The target, a DUF4198 domain-containing protein from Streptomyces: MTILAEHRLQAVPDRRVIELYDADAYVGTSAVLDQLDEHVVAGDGYHLYIGSLQSGVGVGVTIRVHNAPPSTWPPADGSTELTLECATGTLVVGEFTAGVAGEVELPRPGVYQVRASWQGREPTAHQASTIRMRAVEEQWSRAATRQALDALAGSETYCFDMWYLHEPEDDMPE

The starting design, a 66-residue minibinder: RRRRRRRRRLRRKIQRLIFFIEIAIDDYDRLVNGDGDEDLEDQIKYFASALGAVPRAAEEVREVLR

The predicted pose of the binder on its target:
Amino acid sequence: MTILAEHRLQAVPDRRVIELYDADAYVGTSAVLDQLDEHVVAGDGYHLYIGSLQSGVGVGVTIRVHNAPPSTWPPADGSTELTLECATGTLVVGEFTAGVAGEVELPRPGVYQVRASWQGREPTAHQASTIRMRAVEEQWSRAATRQALDALAGSETYCFDMWYLHEPEDDMPE
Amino acid sequence: RRRRRRRRRLRRKIQRLIFFIEIAIDDYDRLVNGDGDEDLEDQIKYFASALGAVPRAAEEVREVLR
């Protein structure tokens, strides 16, 4: 197993949502977003939505591209597999209505298998909620509250392990 | 063809713009007509964020047209 590329960045869930999509492949619909009521990751093959249990605290995002599907995986709280068409090979990590967290380049454009895995969703949400409650009860300044929340950054993490499947089809997403 | 790719890119950027406009409208409606299950301060933040997303999406449309 060989890792062809690895990218790490932070993203802040907006309305509990982080996005992953190719720069040319945005088709946002409420139907796909509604699937986050029952799933941690939802997608239509062109756009992935990821549901956190909190907003406003940075999460770690790791994108790893492999030359072939790995045979074993490190422990995670959960995982799922989807496909993602990456017609340009430029992936965008989005913060929903708040903007873009970053862009990463895949080794080549194409359709990829994606294994999404996550850790720390519930503990981070609990800790953030506790901080916000204490901030109100003890009348913390905004700066102090922000500092405490920022200390949690990266305790919730998402990993997207990807490997190339085939060229994009001639037809574009609808 | 380059023109076909540009037109597809344009359509997608317009779809994203429309999506954020719809979100902003829904947020406004919730703020005005909601029954208070959500914190008002959070509703205001959501509406403000959606309003910010609209001109960013519109600029993306303008960039394709350049």

The site combines a target loop, Ala23 to Thr29, with a patch formed by Phe96 and Thr97 and the charged side chains of Arg15 and Glu19. Binder helix 1 lies across the loop and the patch, while helix 2 meets target Arg15 and Thr97. All structures and binding outcomes here are computed, and none has been measured.

The first trial is R12M/K13E/R16Y/R56I. Binder Arg12 and Arg56 hydrogen-bond to the target backbone at Asp24 and Thr97 respectively, Lys13 grazes target Ala23, and Arg16 engages target Glu19 and Tyr21. Predicted binding is greatly weakened relative to the starting design. No reliable pose emerges, so the lost polar contacts are suspects, but no single edit can be blamed.

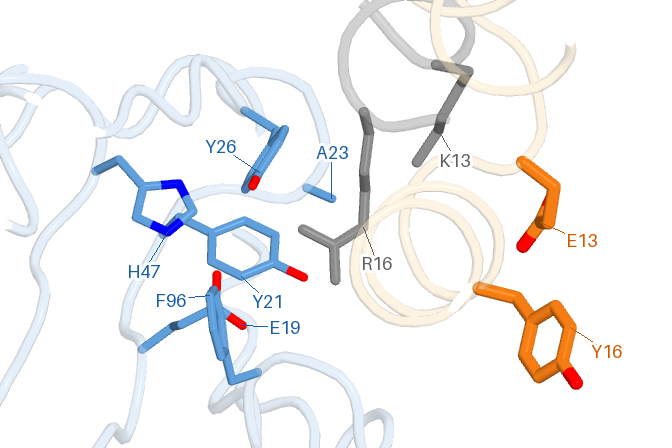
R16Y/K13E laid onto the earlier pose near target Glu19, Tyr21 and Ala23, with old side chains gray, new ones orange and target residues blue. These views use one predicted model apiece and draw its polar contacts as dashes; only those that persist from model to model count as bonds in the text.

R12N/Y46N replaces binder Arg12, bonded to the target's Asp24 backbone, and Tyr46, which rests against target Arg15. The variant shows a computed gain in affinity and becomes the current lead. Asn12 keeps the backbone bond and nestles against target Ala25 and Tyr26, Asn46 preserves the tyrosine's contacts, and binder Phe19 reaches target Leu33. The shorter amide at position 12 may fit the loop better, though either edit could be responsible.

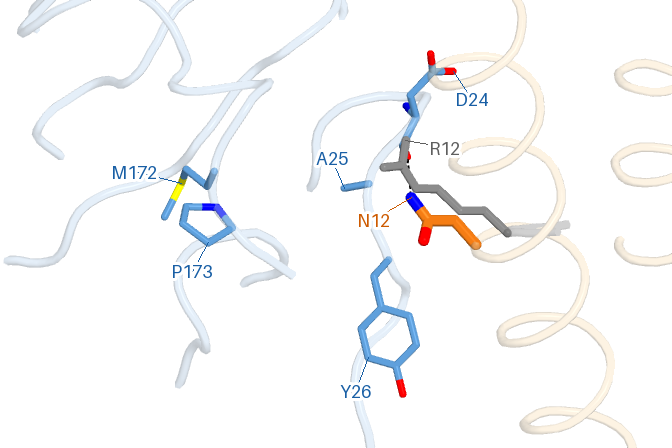
R12N beside target Asp24, Ala25 and Tyr26.

F20W/R56E alters binder Phe20, which lies against target Phe96 and Thr97, and Arg56, bonded to that threonine's backbone. The change is predicted to hurt binding badly. The binder cannot be placed with confidence; tryptophan may crowd the patch, and glutamate cannot donate the hydrogen bond that arginine supplied.

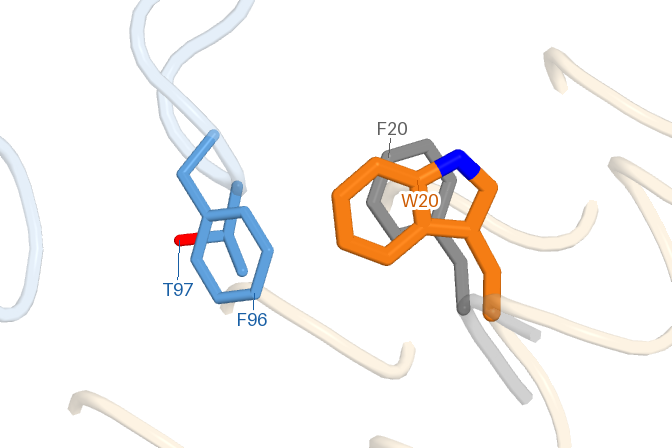
F20W with target Phe96 and Thr97.

In Q15Y/R16S, the binder gives up Gln15, which touches target Tyr26, and Arg16, which contacts target Glu19, Tyr21 and Val27. Following these edits, modelled binding is essentially unaltered. Tyr15 only brushes target Val27, while Ser16 meets target Tyr26 and bonds to its backbone. That bond may offset the lost salt bridge to Glu19.

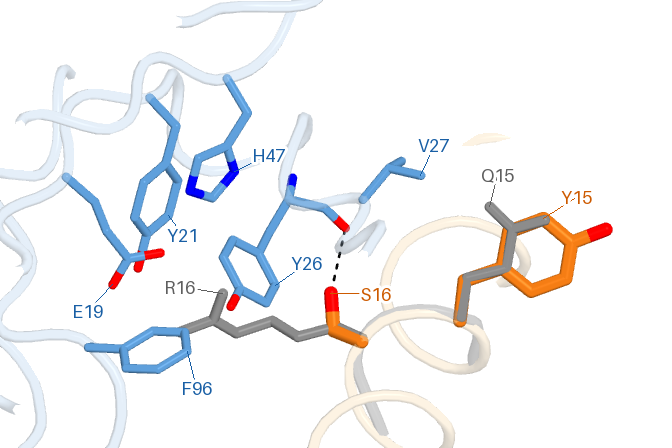
Q15Y/R16S among target Glu19, Tyr21, Tyr26 and Val27.

Next comes Q15S/E22N/A50S/P55A. Binder Gln15 leans on target Tyr26, Ala50 skims target Arg15 and Thr97, and binder Glu22 and Pro55 have no lasting contact. With these edits in place, the binder is expected to bind better, and it becomes the current lead. Ser15 touches target Tyr26 and Val27 and bonds to the Val27 backbone, while the other edited positions gain no contacts. Binder Lys13 now pairs with target Asp24 and Arg16 bonds to target His47, although Phe19 leaves target Leu33. Serine may let the helix settle against the loop, but its effect is not isolated.

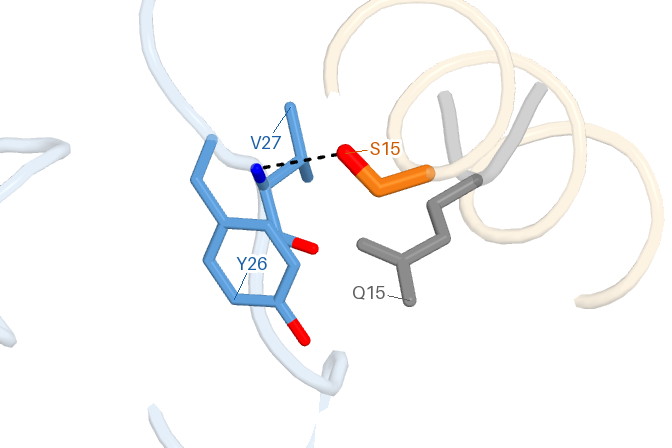
Q15S next to target Tyr26 and Val27.

R6F/E60D changes binder Arg6 and Glu60, neither in regular contact with the target. This form is predicted to grip about as tightly as the current lead. The replacements also stay clear of the interface, which probably explains the result.

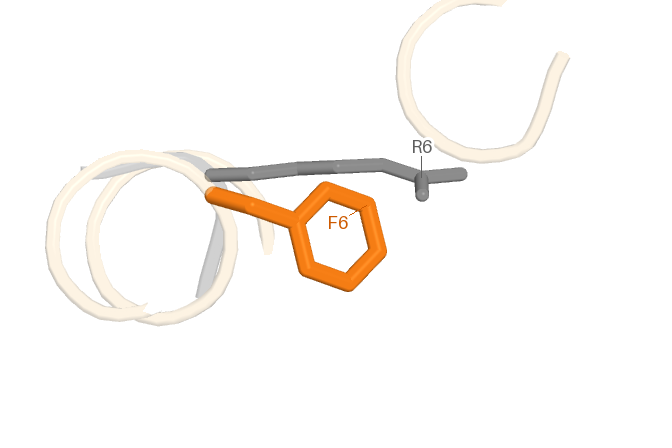
R6F, with no target residue near enough to draw.

R16E/I23G/D27Q/S49D spans both helices. Binder Arg16 and Asp27 form salt bridges with target Glu19 and Arg15 respectively, Ile23 sits on target Phe96, and Ser49 bonds to target Thr97. The computed call is much weaker binding than the current lead, with no dependable pose. Plausibly the new carboxylates repel target Glu19 and Asp14, while glycine sacrifices packing and helix stability.

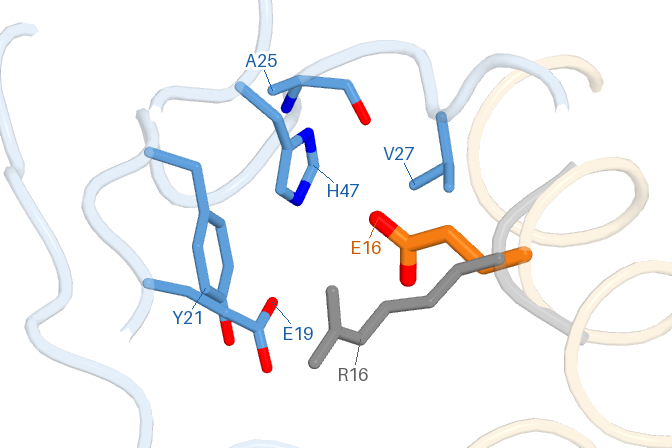
R16E laid onto the earlier pose near target Glu19, Tyr21 and His47.

R6F/R8K involves binder Arg6, off the interface, and Arg8, which pairs with target Asp170 and Asp171. The variant shows no real change in predicted affinity. Lys8 bridges to target Glu85 and Asp170, suggesting that either cation suits this acidic area.

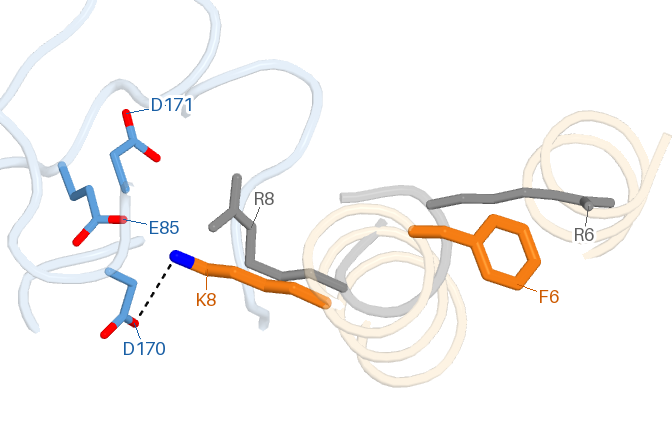
R6F/R8K with target Glu85, Asp170 and Asp171.

R8W/N12D/S49H/R56Q exchanges binder Arg8, paired with target Asp170 and Asp171, Asn12, bonded to the target loop, and Ser49 and Arg56, both bonded to target Thr97. The change hurts modelled binding severely. The pose shifts: Trp8 and Gln56 lose steady contact, Asp12 retains only its packing against target Tyr26, and His49 lies on target Thr97 and Ala98 without hydrogen bonding. New contacts elsewhere, including a salt bridge from binder Asp39 to target Arg142, apparently cannot replace the lost bonds.

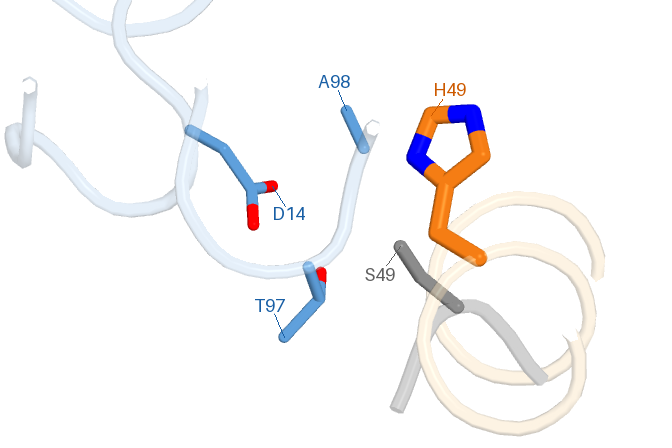
S49H near target Asp14, Thr97 and Ala98.

N12R/S49E replaces binder Asn12, which sits along target Asp24 to Tyr26, and Ser49, which holds the backbone and side chain of target Thr97. Following these edits, predicted binding is reduced. Arg12 still bonds to the target's Asp24 backbone, but Glu49 loses the serine's bonds and approaches target Asp14. Charge repulsion is a likely cause, though the return to arginine may contribute.

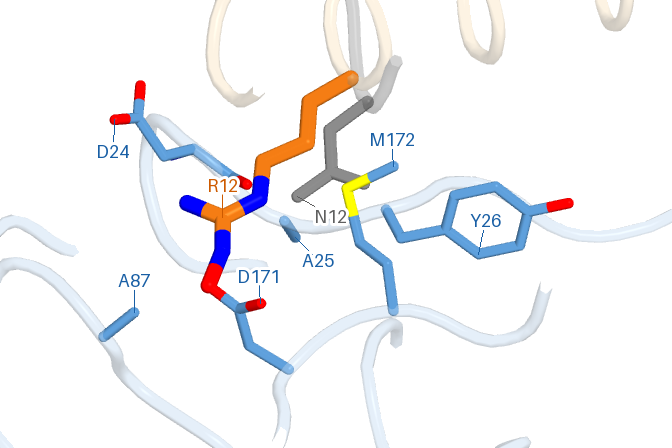
N12R among target Asp24, Tyr26 and Met172.

In R8K/I23N/N46E/R56N, the outgoing binder residues are Arg8 at target Asp170 and Asp171, Ile23 at target Phe96, Asn46 at target Arg15, and Arg56 at target Thr97. With these edits, the binder is expected to bind worse. Lys8 and Asn23 make only glancing contacts and Asn56 has no steady partner, while Glu46 keeps the asparagine's contacts. Lost hydrophobic packing and the missing bond to Thr97 could both matter.

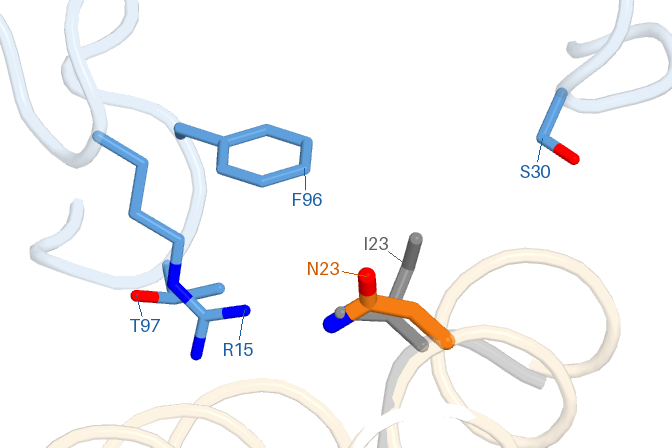
I23N facing target Arg15, Phe96 and Thr97.

R8K/D39P changes binder Arg8, partner of target Asp170 and Asp171, and Asp39, a binder loop residue with no persistent contact. This form grips about as tightly in the prediction. Pro39 stays off the target and Lys8 merely grazes target Glu85 and Glu169, so the arginine's salt bridges seem dispensable.

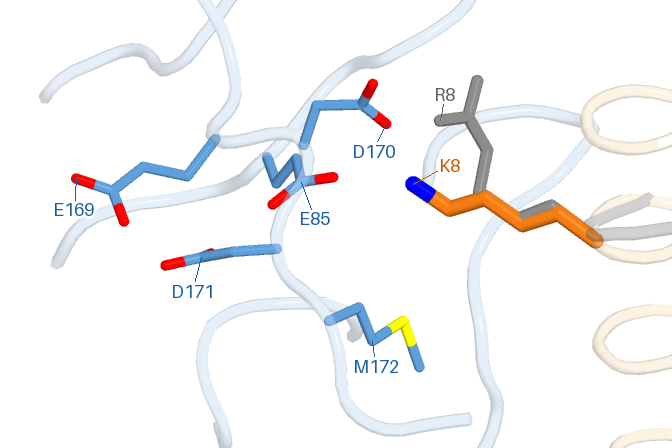
R8K amid target Glu85, Glu169, Asp170 and Asp171.

R8K/I14T combines the same swap at the target's aspartates with an edit at binder Ile14, which has no regular target partner. Computed binding is effectively unchanged relative to the current lead. Lys8 pairs with target Asp171 and Thr14 remains uninvolved. The lysine's changing partners suggest a loose, peripheral attraction.

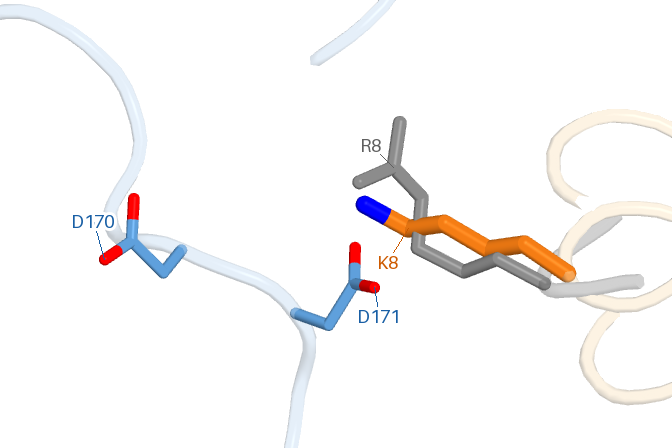
R8K beside target Asp170 and Asp171.

S15D/F19R replaces binder Ser15, bonded to the target's Val27 backbone, and Phe19, which lies among target Val27, Thr29, Ser30 and Phe96. The variant gives no appreciable change in modelled affinity. Asp15 only rests against Val27, and binder Lys13 loses its salt bridge, but Arg19 bonds to target Tyr49 and the Gly28 backbone. These polar contacts may compensate for the losses.

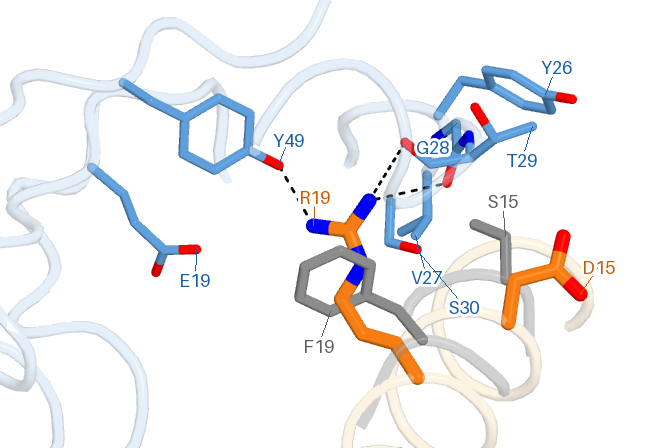
S15D/F19R with target Val27, Gly28, Thr29 and Tyr49.

N12R/S15Q/F20H/N46F alters binder Asn12 and Ser15, both bonded to the target loop, Phe20 on target Phe96 and Thr97, and Asn46 at target Arg15. The change is predicted to hurt binding. Arg12 keeps its backbone bond, but those at positions 15 and 46 disappear, His20 hardly reaches the patch, and binder Arg16 loses its bridge to target Glu19. Several small losses probably add up.

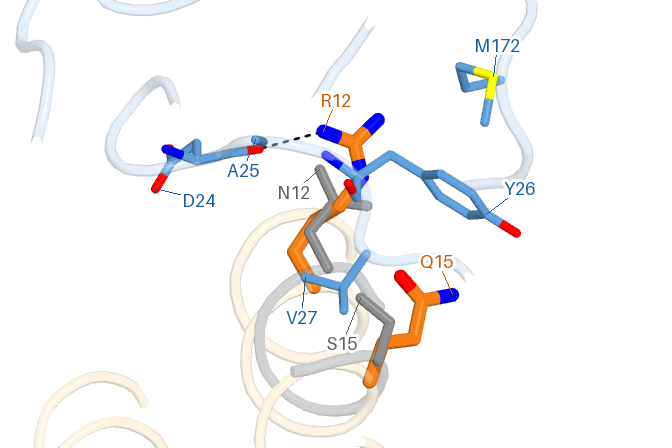
N12R/S15Q along target Asp24, Ala25, Tyr26 and Val27.

R16K/F20H exchanges binder Arg16, which engages target Glu19, Tyr21, Val27 and His47, and Phe20, seated on target Phe96 and Thr97. Following these edits, computed binding is about the same. Lys16 touches only target Val27, His20 skims the patch, and binder Ser50 gains a bond to target Arg15. The contacts do not explain why so much loss is tolerated.

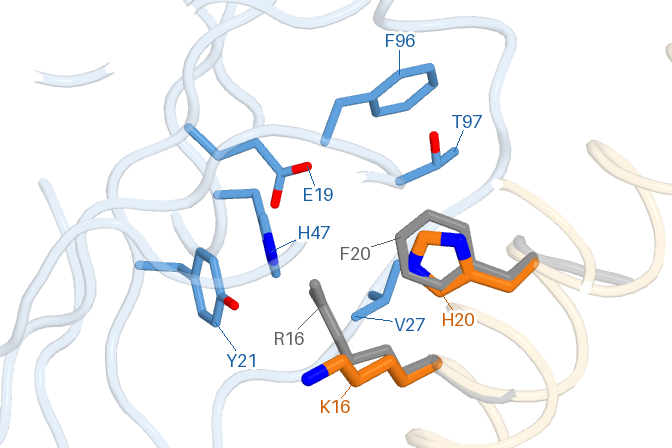
R16K/F20H with target Glu19, Tyr21, His47, Phe96 and Thr97.

The best design overall carries R12N/Y46N and Q15S/E22N/A50S/P55A. Its interface is modelled with confidence, and it is predicted to bind far better than the start.

Its sequence: RRRRRRRRRLRNKISRLIFFINIAIDDYDRLVNGDGDEDLEDQIKNFASSLGAVARAAEEVREVLR

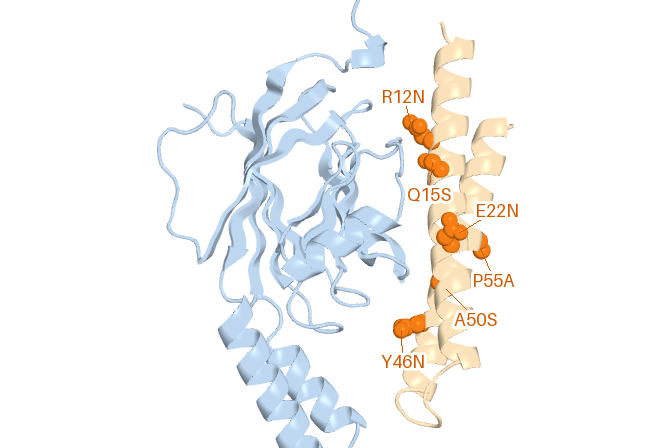
The whole final complex, with the target pale blue, the binder pale orange and side chains that differ from the start as orange spheres.

The predictions favor a binder that hydrogen-bonds to the target's exposed backbone on either side of a hydrophobic center. Along the target loop from Asp24 to Val27, they favor compact polar residues, binder Asn12 and Ser15, although each arrived with other edits. At target Thr97, they favor a small hydroxyl at binder position 49 and a long donor, arginine, at 56. Every variant that changes either fares worse, though neither is changed alone.

In the center, binder Phe19, Phe20 and Ile23 cover target Phe96, while binder Asp27 and Asn46 meet target Arg15, through a salt bridge and a backbone hydrogen bond respectively. In the combinations tried, the binder tolerates lysine at 8, serine or lysine at 16, arginine at 19 and, alongside Lys16, histidine at 20, all without predicted gain. With the caution that these edits came in groups, the predictions argue against acidic residues facing target Asp14 or Glu19, against glycine or asparagine at binder position 23, and against giving up the hydrogen bonds to target Thr97.